# A minibinder against a conserved protein from Coprothermobacter

The target is a conserved protein from Coprothermobacter, or possibly one domain of it.

Target sequence: MDSTKDRVLKNLRRIDGQIRGIESMISEGRSCSEILYQIVAAREALKRVGVEIAKQHICQRTSEGEDMEQEIEKIIKIIASLS

Starting minibinder sequence: DDLLLELALALLELAKKRTNNKKMIRDLEEIVAKLAAAKAKGEKLSPKDKKEYEKKLKKYAKGSSPQIKYMTIFYLKMLKLFNGDEEEEEEEEN

The two are predicted to dock like this:
Amino acid sequence: MDSTKDRVLKNLRRIDGQIRGIESMISEGRSCSEILYQIVAAREALKRVGVEIAKQHICQRTSEGEDMEQEIEKIIKIIASLS
Amino acid sequence: DDLLLELALALLELAKKRTNNKKMIRDLEEIVAKLAAAKAKGEKLSPKDKKEYEKKLKKYAKGSSPQIKYMTIFYLKMLKLFNGDEEEEEEEEN
Repeated sequence: MDSTKDRVLKNLRRIDGQIRGIESMISEGRSCSEILYQIVAAREALKRVGVEIAKQHICQRTSEGEDMEQEIEKIIKIIASLS
Repeated sequence: DDLLLELALALLELAKKRTNNKKMIRDLEEIVAKLAAAKAKGEKLSPKDKKEYEKKLKKYAKGSSPQIKYMTIFYLKMLKLFNGDEEEEEEEEN
């Protein structure tokens, strides 16, 4: 069962709603700080999705080897760029 | 950070499912509790706790099946990245 894929897609749908909420806040003339907090929340939600994808990838790899350690280093550098 | 707490919980659940190492499970439960307490205060793990937990997790990674090993390594790297170690003795400083 691929429950992680379902969680990721569900979270992406939630993020889509967050983006529409930001559009509404801008149209309503909400304060800059309110809008920026929602943008930060959406970014954090995307980061969580990326980490969940990375977690599933690493967790499903049971073979040992140098390729796996290099893969983890690559994934960590990508996640660090999201910070 | 919520992310570190979520990853610690995921590693705890994996360990409960895949290993009989009760000491590892107990240590992971303590790590989860400390992260939750720090988050509640808006704080990061103390440097002392961070070093202690990194040492324990490195030990468990060496003695674990590949699945637990690589998830533990991933968590260790995330802990370093997000728990406020902005300045490291990293080599790119030269």

All structures and effects on binding described here come from computational prediction, and none has been measured in a laboratory.

## Helix 4 and its surroundings

The first mutant, K51→R, shows unchanged predicted binding. Binder position 51 lies on helix 3, where neither lysine nor arginine makes lasting contact with the target. The starting design remains the template, meaning the best design so far, from which each mutant is made and against which it is judged.

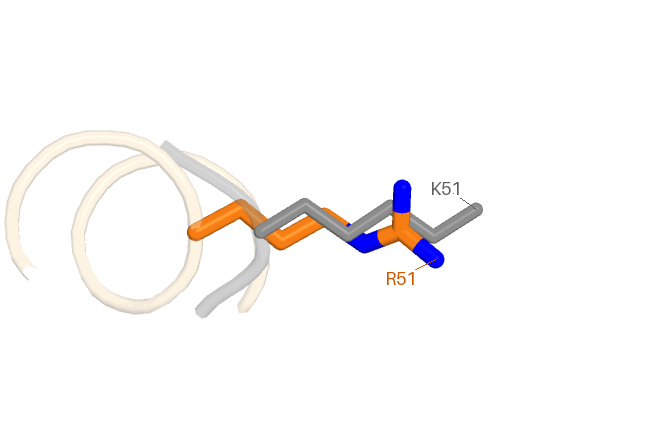
K51→R, with the old side chain in gray and the new in orange; target residues, blue in close-ups, are too distant to appear here. Throughout, dashed lines are the polar contacts of just the one model drawn; the description keeps to bonds found in a majority of the models.

The interaction made by the Y70→F mutant is predicted to lose strength against the template. On binder helix 4, Y70 rests against target E64, M68 and I72 and forms a hydrogen bond to the backbone of target G65. Phenylalanine keeps the ring but lacks the hydroxyl, and the mutant cannot be placed reliably on the target. This suggests that the hydrogen bond helps secure the present pose. Tyrosine stays.

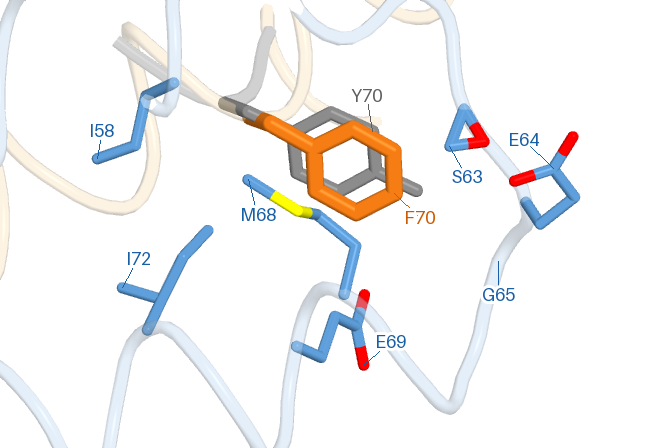
Y70→F beside target residues including E64, G65, M68 and I72.

If Y70→L is introduced instead, binding is expected to weaken. Leucine offers a hydrophobic surface that might suit target M68 and I72, but it has neither the reach of tyrosine nor a group that could bond to target G65. The binder's placement is again uncertain, and the mutation is dropped.

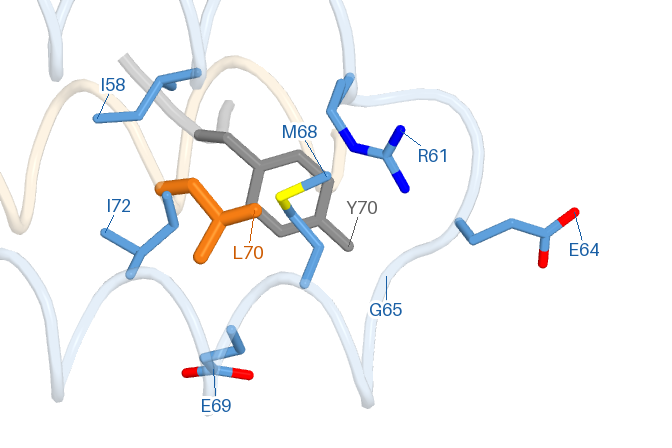
Y70→L with nearby target residues, including I58, G65, M68 and I72.

The Y75→F mutant shows better predicted binding and becomes the template. Although position 75 belongs to binder helix 4, neither ring there engages the target consistently, so the contacts do not explain the gain. An effect on the binder's own packing is one possibility.

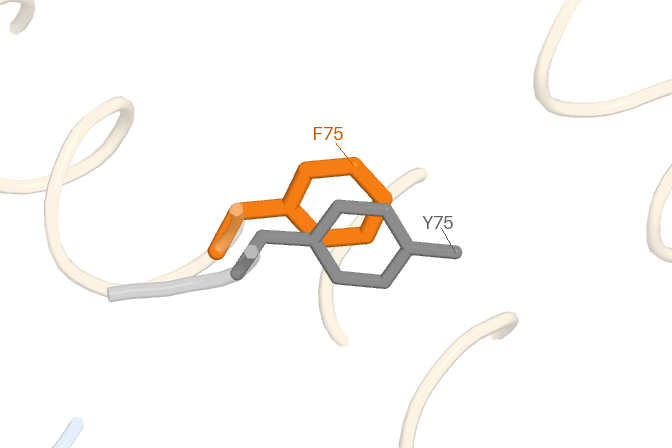
Y75→F, with no target residue near enough to be drawn.

The modelled interaction of the Y70→I mutant loses a great deal of strength against this new template. Here Y70 still bonds to the backbone of target G65, while lying against target M68, E69 and I72. With isoleucine, no well-defined complex emerges, and the mutation is discarded. Phenylalanine, leucine and isoleucine all lack the hydroxyl, which supports the inference that this pose depends on it.

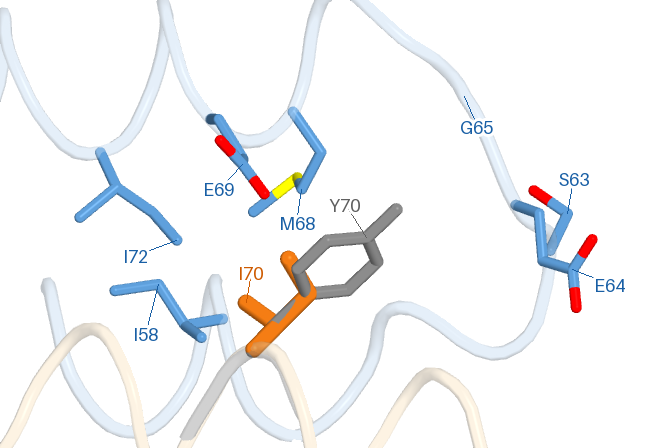
Y70→I laid onto the earlier design's pose, near target G65, M68, E69 and I72.

## Helix 1 and the loop after helix 4

If L14→E is introduced into binder helix 1, binding is predicted to improve. Leucine only grazes target C59, whereas glutamate lies against target K55 and C59 and forms a salt bridge with K55. Giving that lysine a charged partner is a likely source of the gain.

The pose also shifts. Binder L3 gains contact with target L82 and a backbone hydrogen bond to target S83, and binder L4 meets target I76. Meanwhile, binder Q67 and Y70 lose their hydrogen bonds to the target backbone at C59 and G65, respectively, and binder M71 leaves target I58. E14 is carried forward.

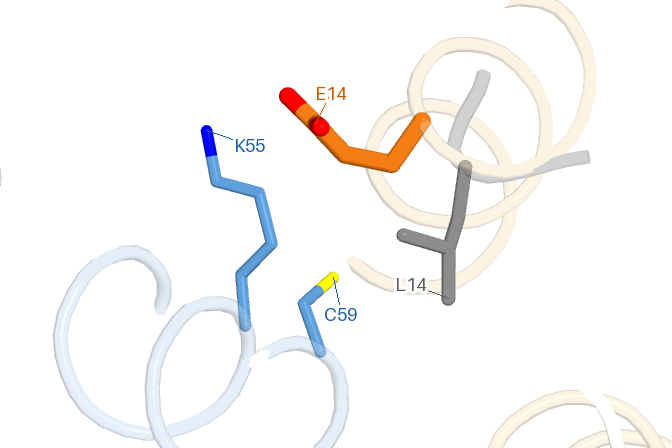
L14→E with target K55 and C59, the old binder laid onto the new pose.

The G84→P mutant shows essentially unchanged computed binding. Proline restricts the backbone far more than glycine, but neither holds a contact with the target from this binder loop. A salt bridge appears elsewhere, between binder K77 and target E73, without evident benefit. The template keeps glycine.

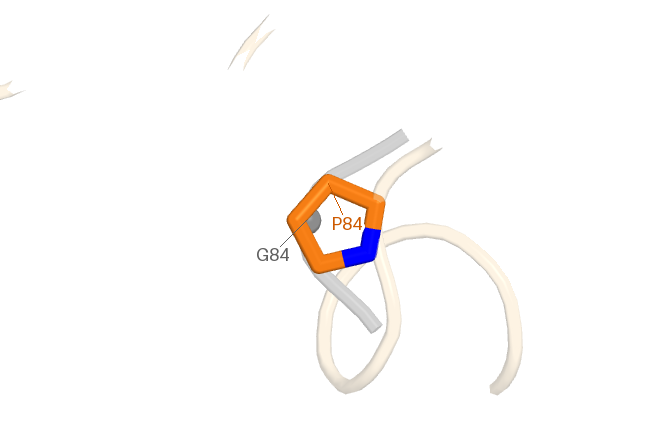
G84→P, with no target residue within drawing distance.

The interaction made by the L4→N mutant gains predicted strength over the template. Near the start of binder helix 1, leucine sits against target I76, I79 and A80. Asparagine stays against I76 and I79 and adds a hydrogen bond to the backbone of I76, while binder K77 moves from target I76 to I72. Even a hydrophobic patch can expose polar backbone atoms, and the amide probably profits by bonding to the backbone while preserving much of the packing. N4 joins the template.

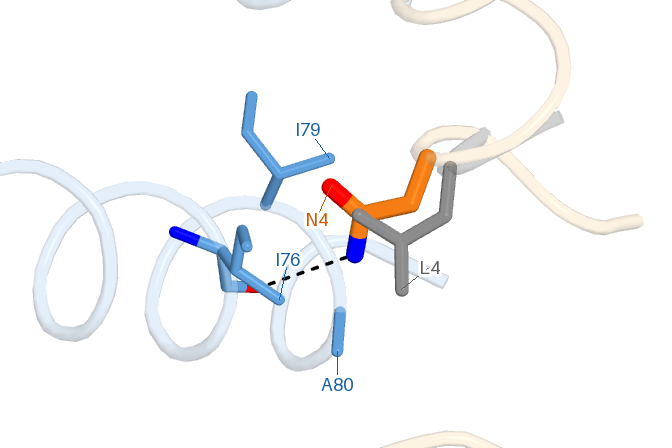
L4→N against target I76, I79 and A80.

## Helix 4 and the acidic tail

If Y70→I is introduced into the current template, predicted binding stays about the same. Tyrosine now contacts target I58, R61, M68 and I72 and bonds to target E71, whereas isoleucine settles against target R61, T62 and M68. Binder L81 gains contact with target K77, while binder R18 and P66 part from target C59 and T62, respectively.

The same mutation was very costly earlier. A plausible reading is that the shifted pose, with new polar anchors on helix 1, no longer relies on the tyrosine hydroxyl. With no clear gain, however, the template retains Y70.

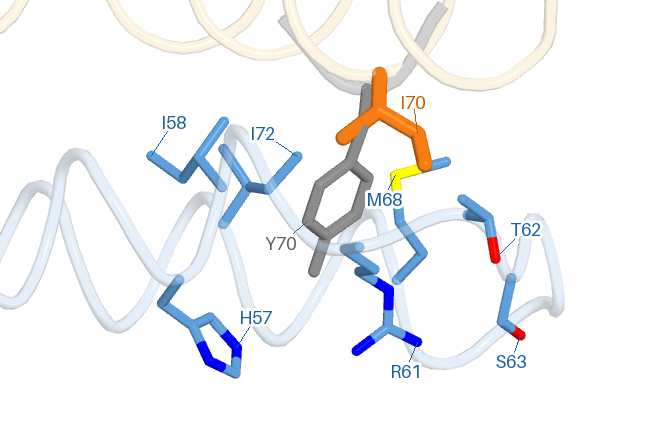
Y70→I among target residues including I58, R61, T62, M68 and I72.

The E89→D mutant shows no clear change in predicted binding. The mutation shortens a side chain in the binder's acidic tail while preserving its charge, and neither version has a stable partner on the target. Binder Y70 picks up contact with target S63 and hydrogen bonds to the target backbone at S63 and E64, to no apparent advantage. The mutation is not kept.

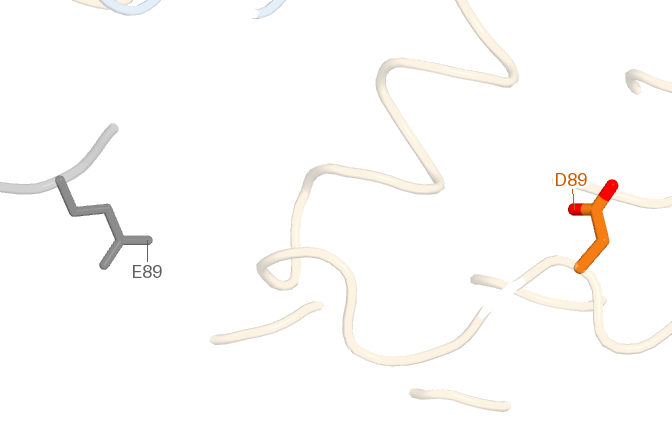
E89→D, the old binder laid onto the new pose, with no target residue close enough to show.

The modelled interaction of the F74→M mutant is far weaker than that of the template. From binder helix 4, the phenylalanine ring spans target I58, I72 and I76. Methionine holds I72 and I76 but loses I58, and binder K77 slips from target I72 back to I76. Hydrophobicity alone seems insufficient here: a broad, rigid ring probably fills the space among these isoleucines better than a slender, flexible chain. F74 stays.

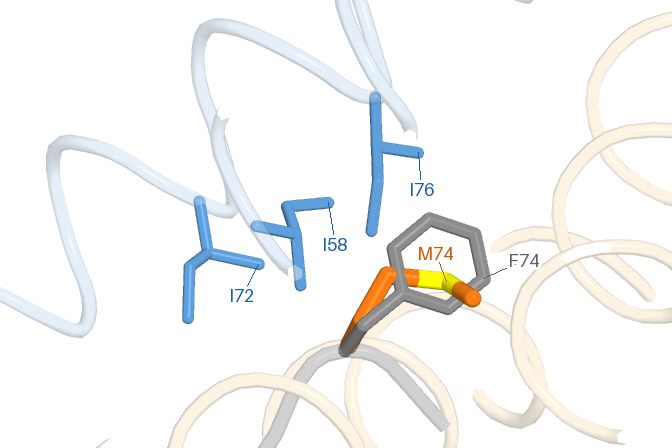
F74→M facing target I58, I72 and I76.

## The joint face of helices 1 and 4

If L7→R + L11→E + Y70→E is introduced, binding is expected to weaken greatly. In the template, binder L7 covers target V51, A54 and K55, binder L11 meets target K55 and I58, and binder Y70 lies against a patch that includes target I58, M68 and I72. The mutant has no dependable bound arrangement and is set aside. Burying charges against these largely nonpolar surfaces is probably costly, although the blame cannot be assigned to any single mutation.

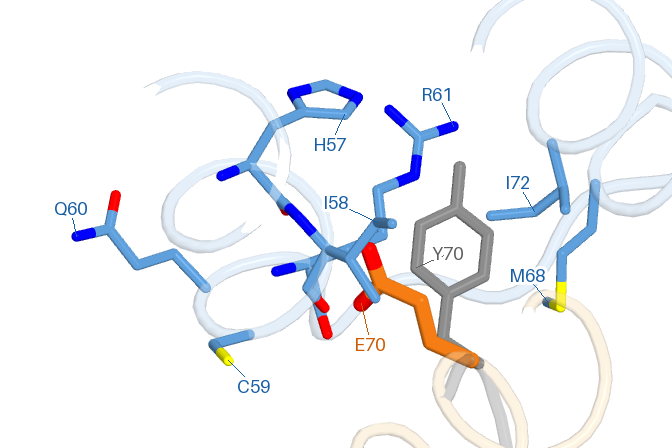
Y70→E laid onto the earlier design's pose, near target I58, R61, M68 and I72.

The A8→S + Y70→I + L81→F mutant shows better predicted binding, and all three mutations enter the template. Position 8 on binder helix 1 has no persistent target contact before or after. I70 again rests on target R61, T62 and M68, giving up the tyrosine's bond to target E71. On helix 4, L81 reaches only target I76, whereas the larger F81 extends across target I76, K77 and A80. Binder M78 also gains contact with target I76, and binder P66 loses target T62.

Since Y70→I alone is about neutral on the same template, the wider coverage by F81 is an attractive explanation, but no mutant separates it from S8 or from a combined effect.

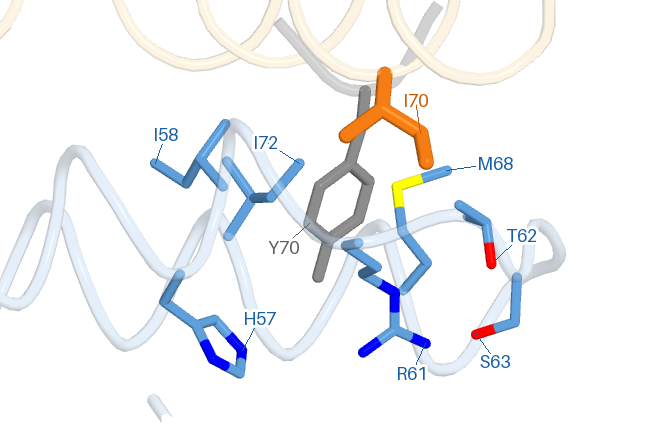
Y70→I from the combined mutant, with target residues including R61, T62 and M68.

The interaction made by the E14→L + K69→H + M78→L mutant loses much of its predicted strength. L14 still touches target C59 but cannot form the salt bridge to target K55. On helix 4, H69 gives up the lysine's salt bridge to target E64 and merely brushes target M68, while L78 preserves the methionine's contact with target I76. Elsewhere, binder D1 reaches target A80, but binder L11 leaves target K55, and binder R18 loses its packing and backbone hydrogen bond at target C59. The broken charge pairs are a likely cause, though their separate costs are unknown. The template stands.

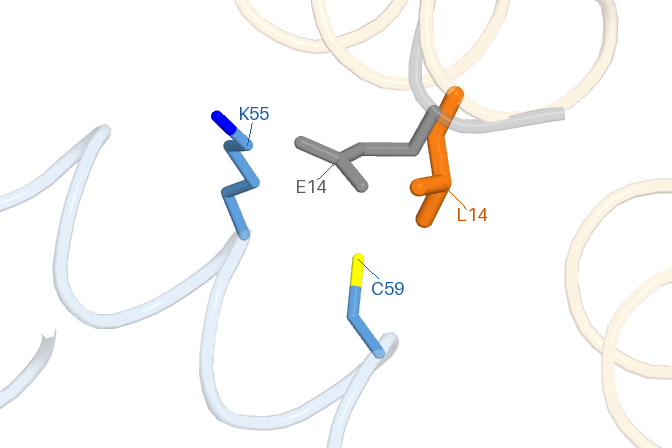
E14→L from the combined mutant, beside target K55 and C59.

If N4→F is introduced, binding is predicted to weaken. Asparagine fits against target I76 and I79 and bonds to the I76 backbone, whereas phenylalanine only skims target I79 and A80. Both leucine and phenylalanine thus fare worse than asparagine here, suggesting that a compact hydrogen-bonding group is worth more than hydrophobic bulk. N4 is retained.

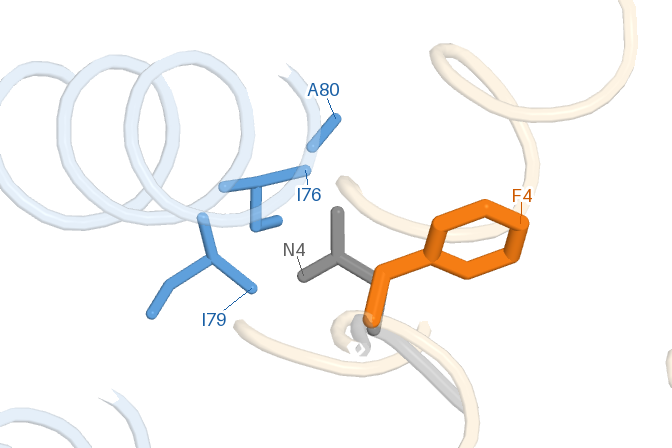
N4→F next to target I76, I79 and A80.

The I68→V mutant shows about the same computed binding as the template. Valine trims a carbon from a helix 4 side chain that has no sustained target contact in either form. Binder I70 gains contact with target I58, but without a clear benefit, and the mutation is left out.

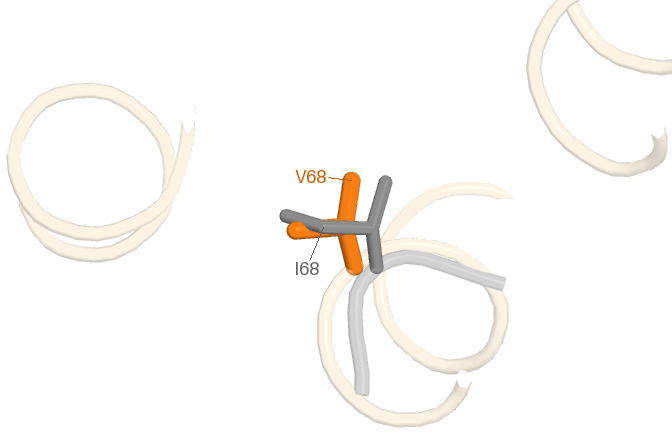
I68→V, with no target residue near enough to appear.

## The assembled interface

The best design overall carries L4→N + A8→S + L14→E + Y70→I + Y75→F + L81→F. It is predicted to bind far better than the starting design, and its interface is modelled with confidence.

Final sequence: DDLNLELSLALLEEAKKRTNNKKMIRDLEEIVAKLAAAKAKGEKLSPKDKKEYEKKLKKYAKGSSPQIKIMTIFFLKMLKFFNGDEEEEEEEEN

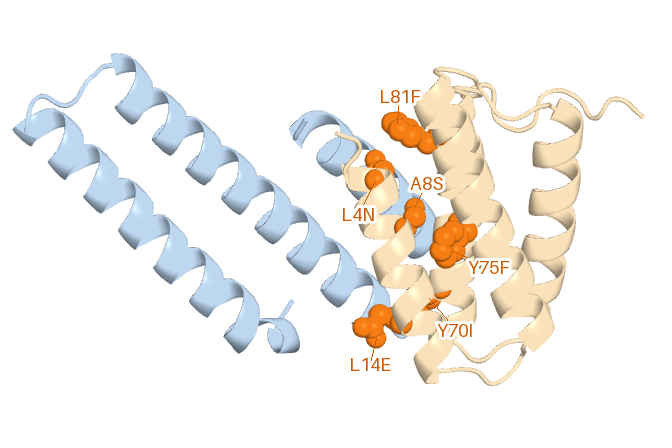
The whole final complex, with the target in pale blue, the binder in pale orange and side chains that differ from the start as orange spheres.

The predictions favor a binder that presents a hydrophobic face on helices 1 and 4. Position 74 is best served by an aromatic ring spanning target I58, I72 and I76. Leucines at binder positions 7 and 11 cover the target from V51 to I58, and a large nonpolar residue at 81 may help by extending the packing to target A80.

Around this face, the predictions favor specific polar partners: a small amide at binder position 4 for the backbone of target I76, an acid at 14 for target K55, and possibly a base at 69 for target E64. Binder position 70 prefers tyrosine while it bonds to target G65, but accepts isoleucine in the shifted pose. Phenylalanine is preferred to tyrosine at 75 despite having no steady partner on the target. The changes to avoid are replacing the ring at 74 with methionine, placing a bulky hydrophobe at 4, charging positions 7, 11 and 70 together, and stripping away the flanking salt bridges.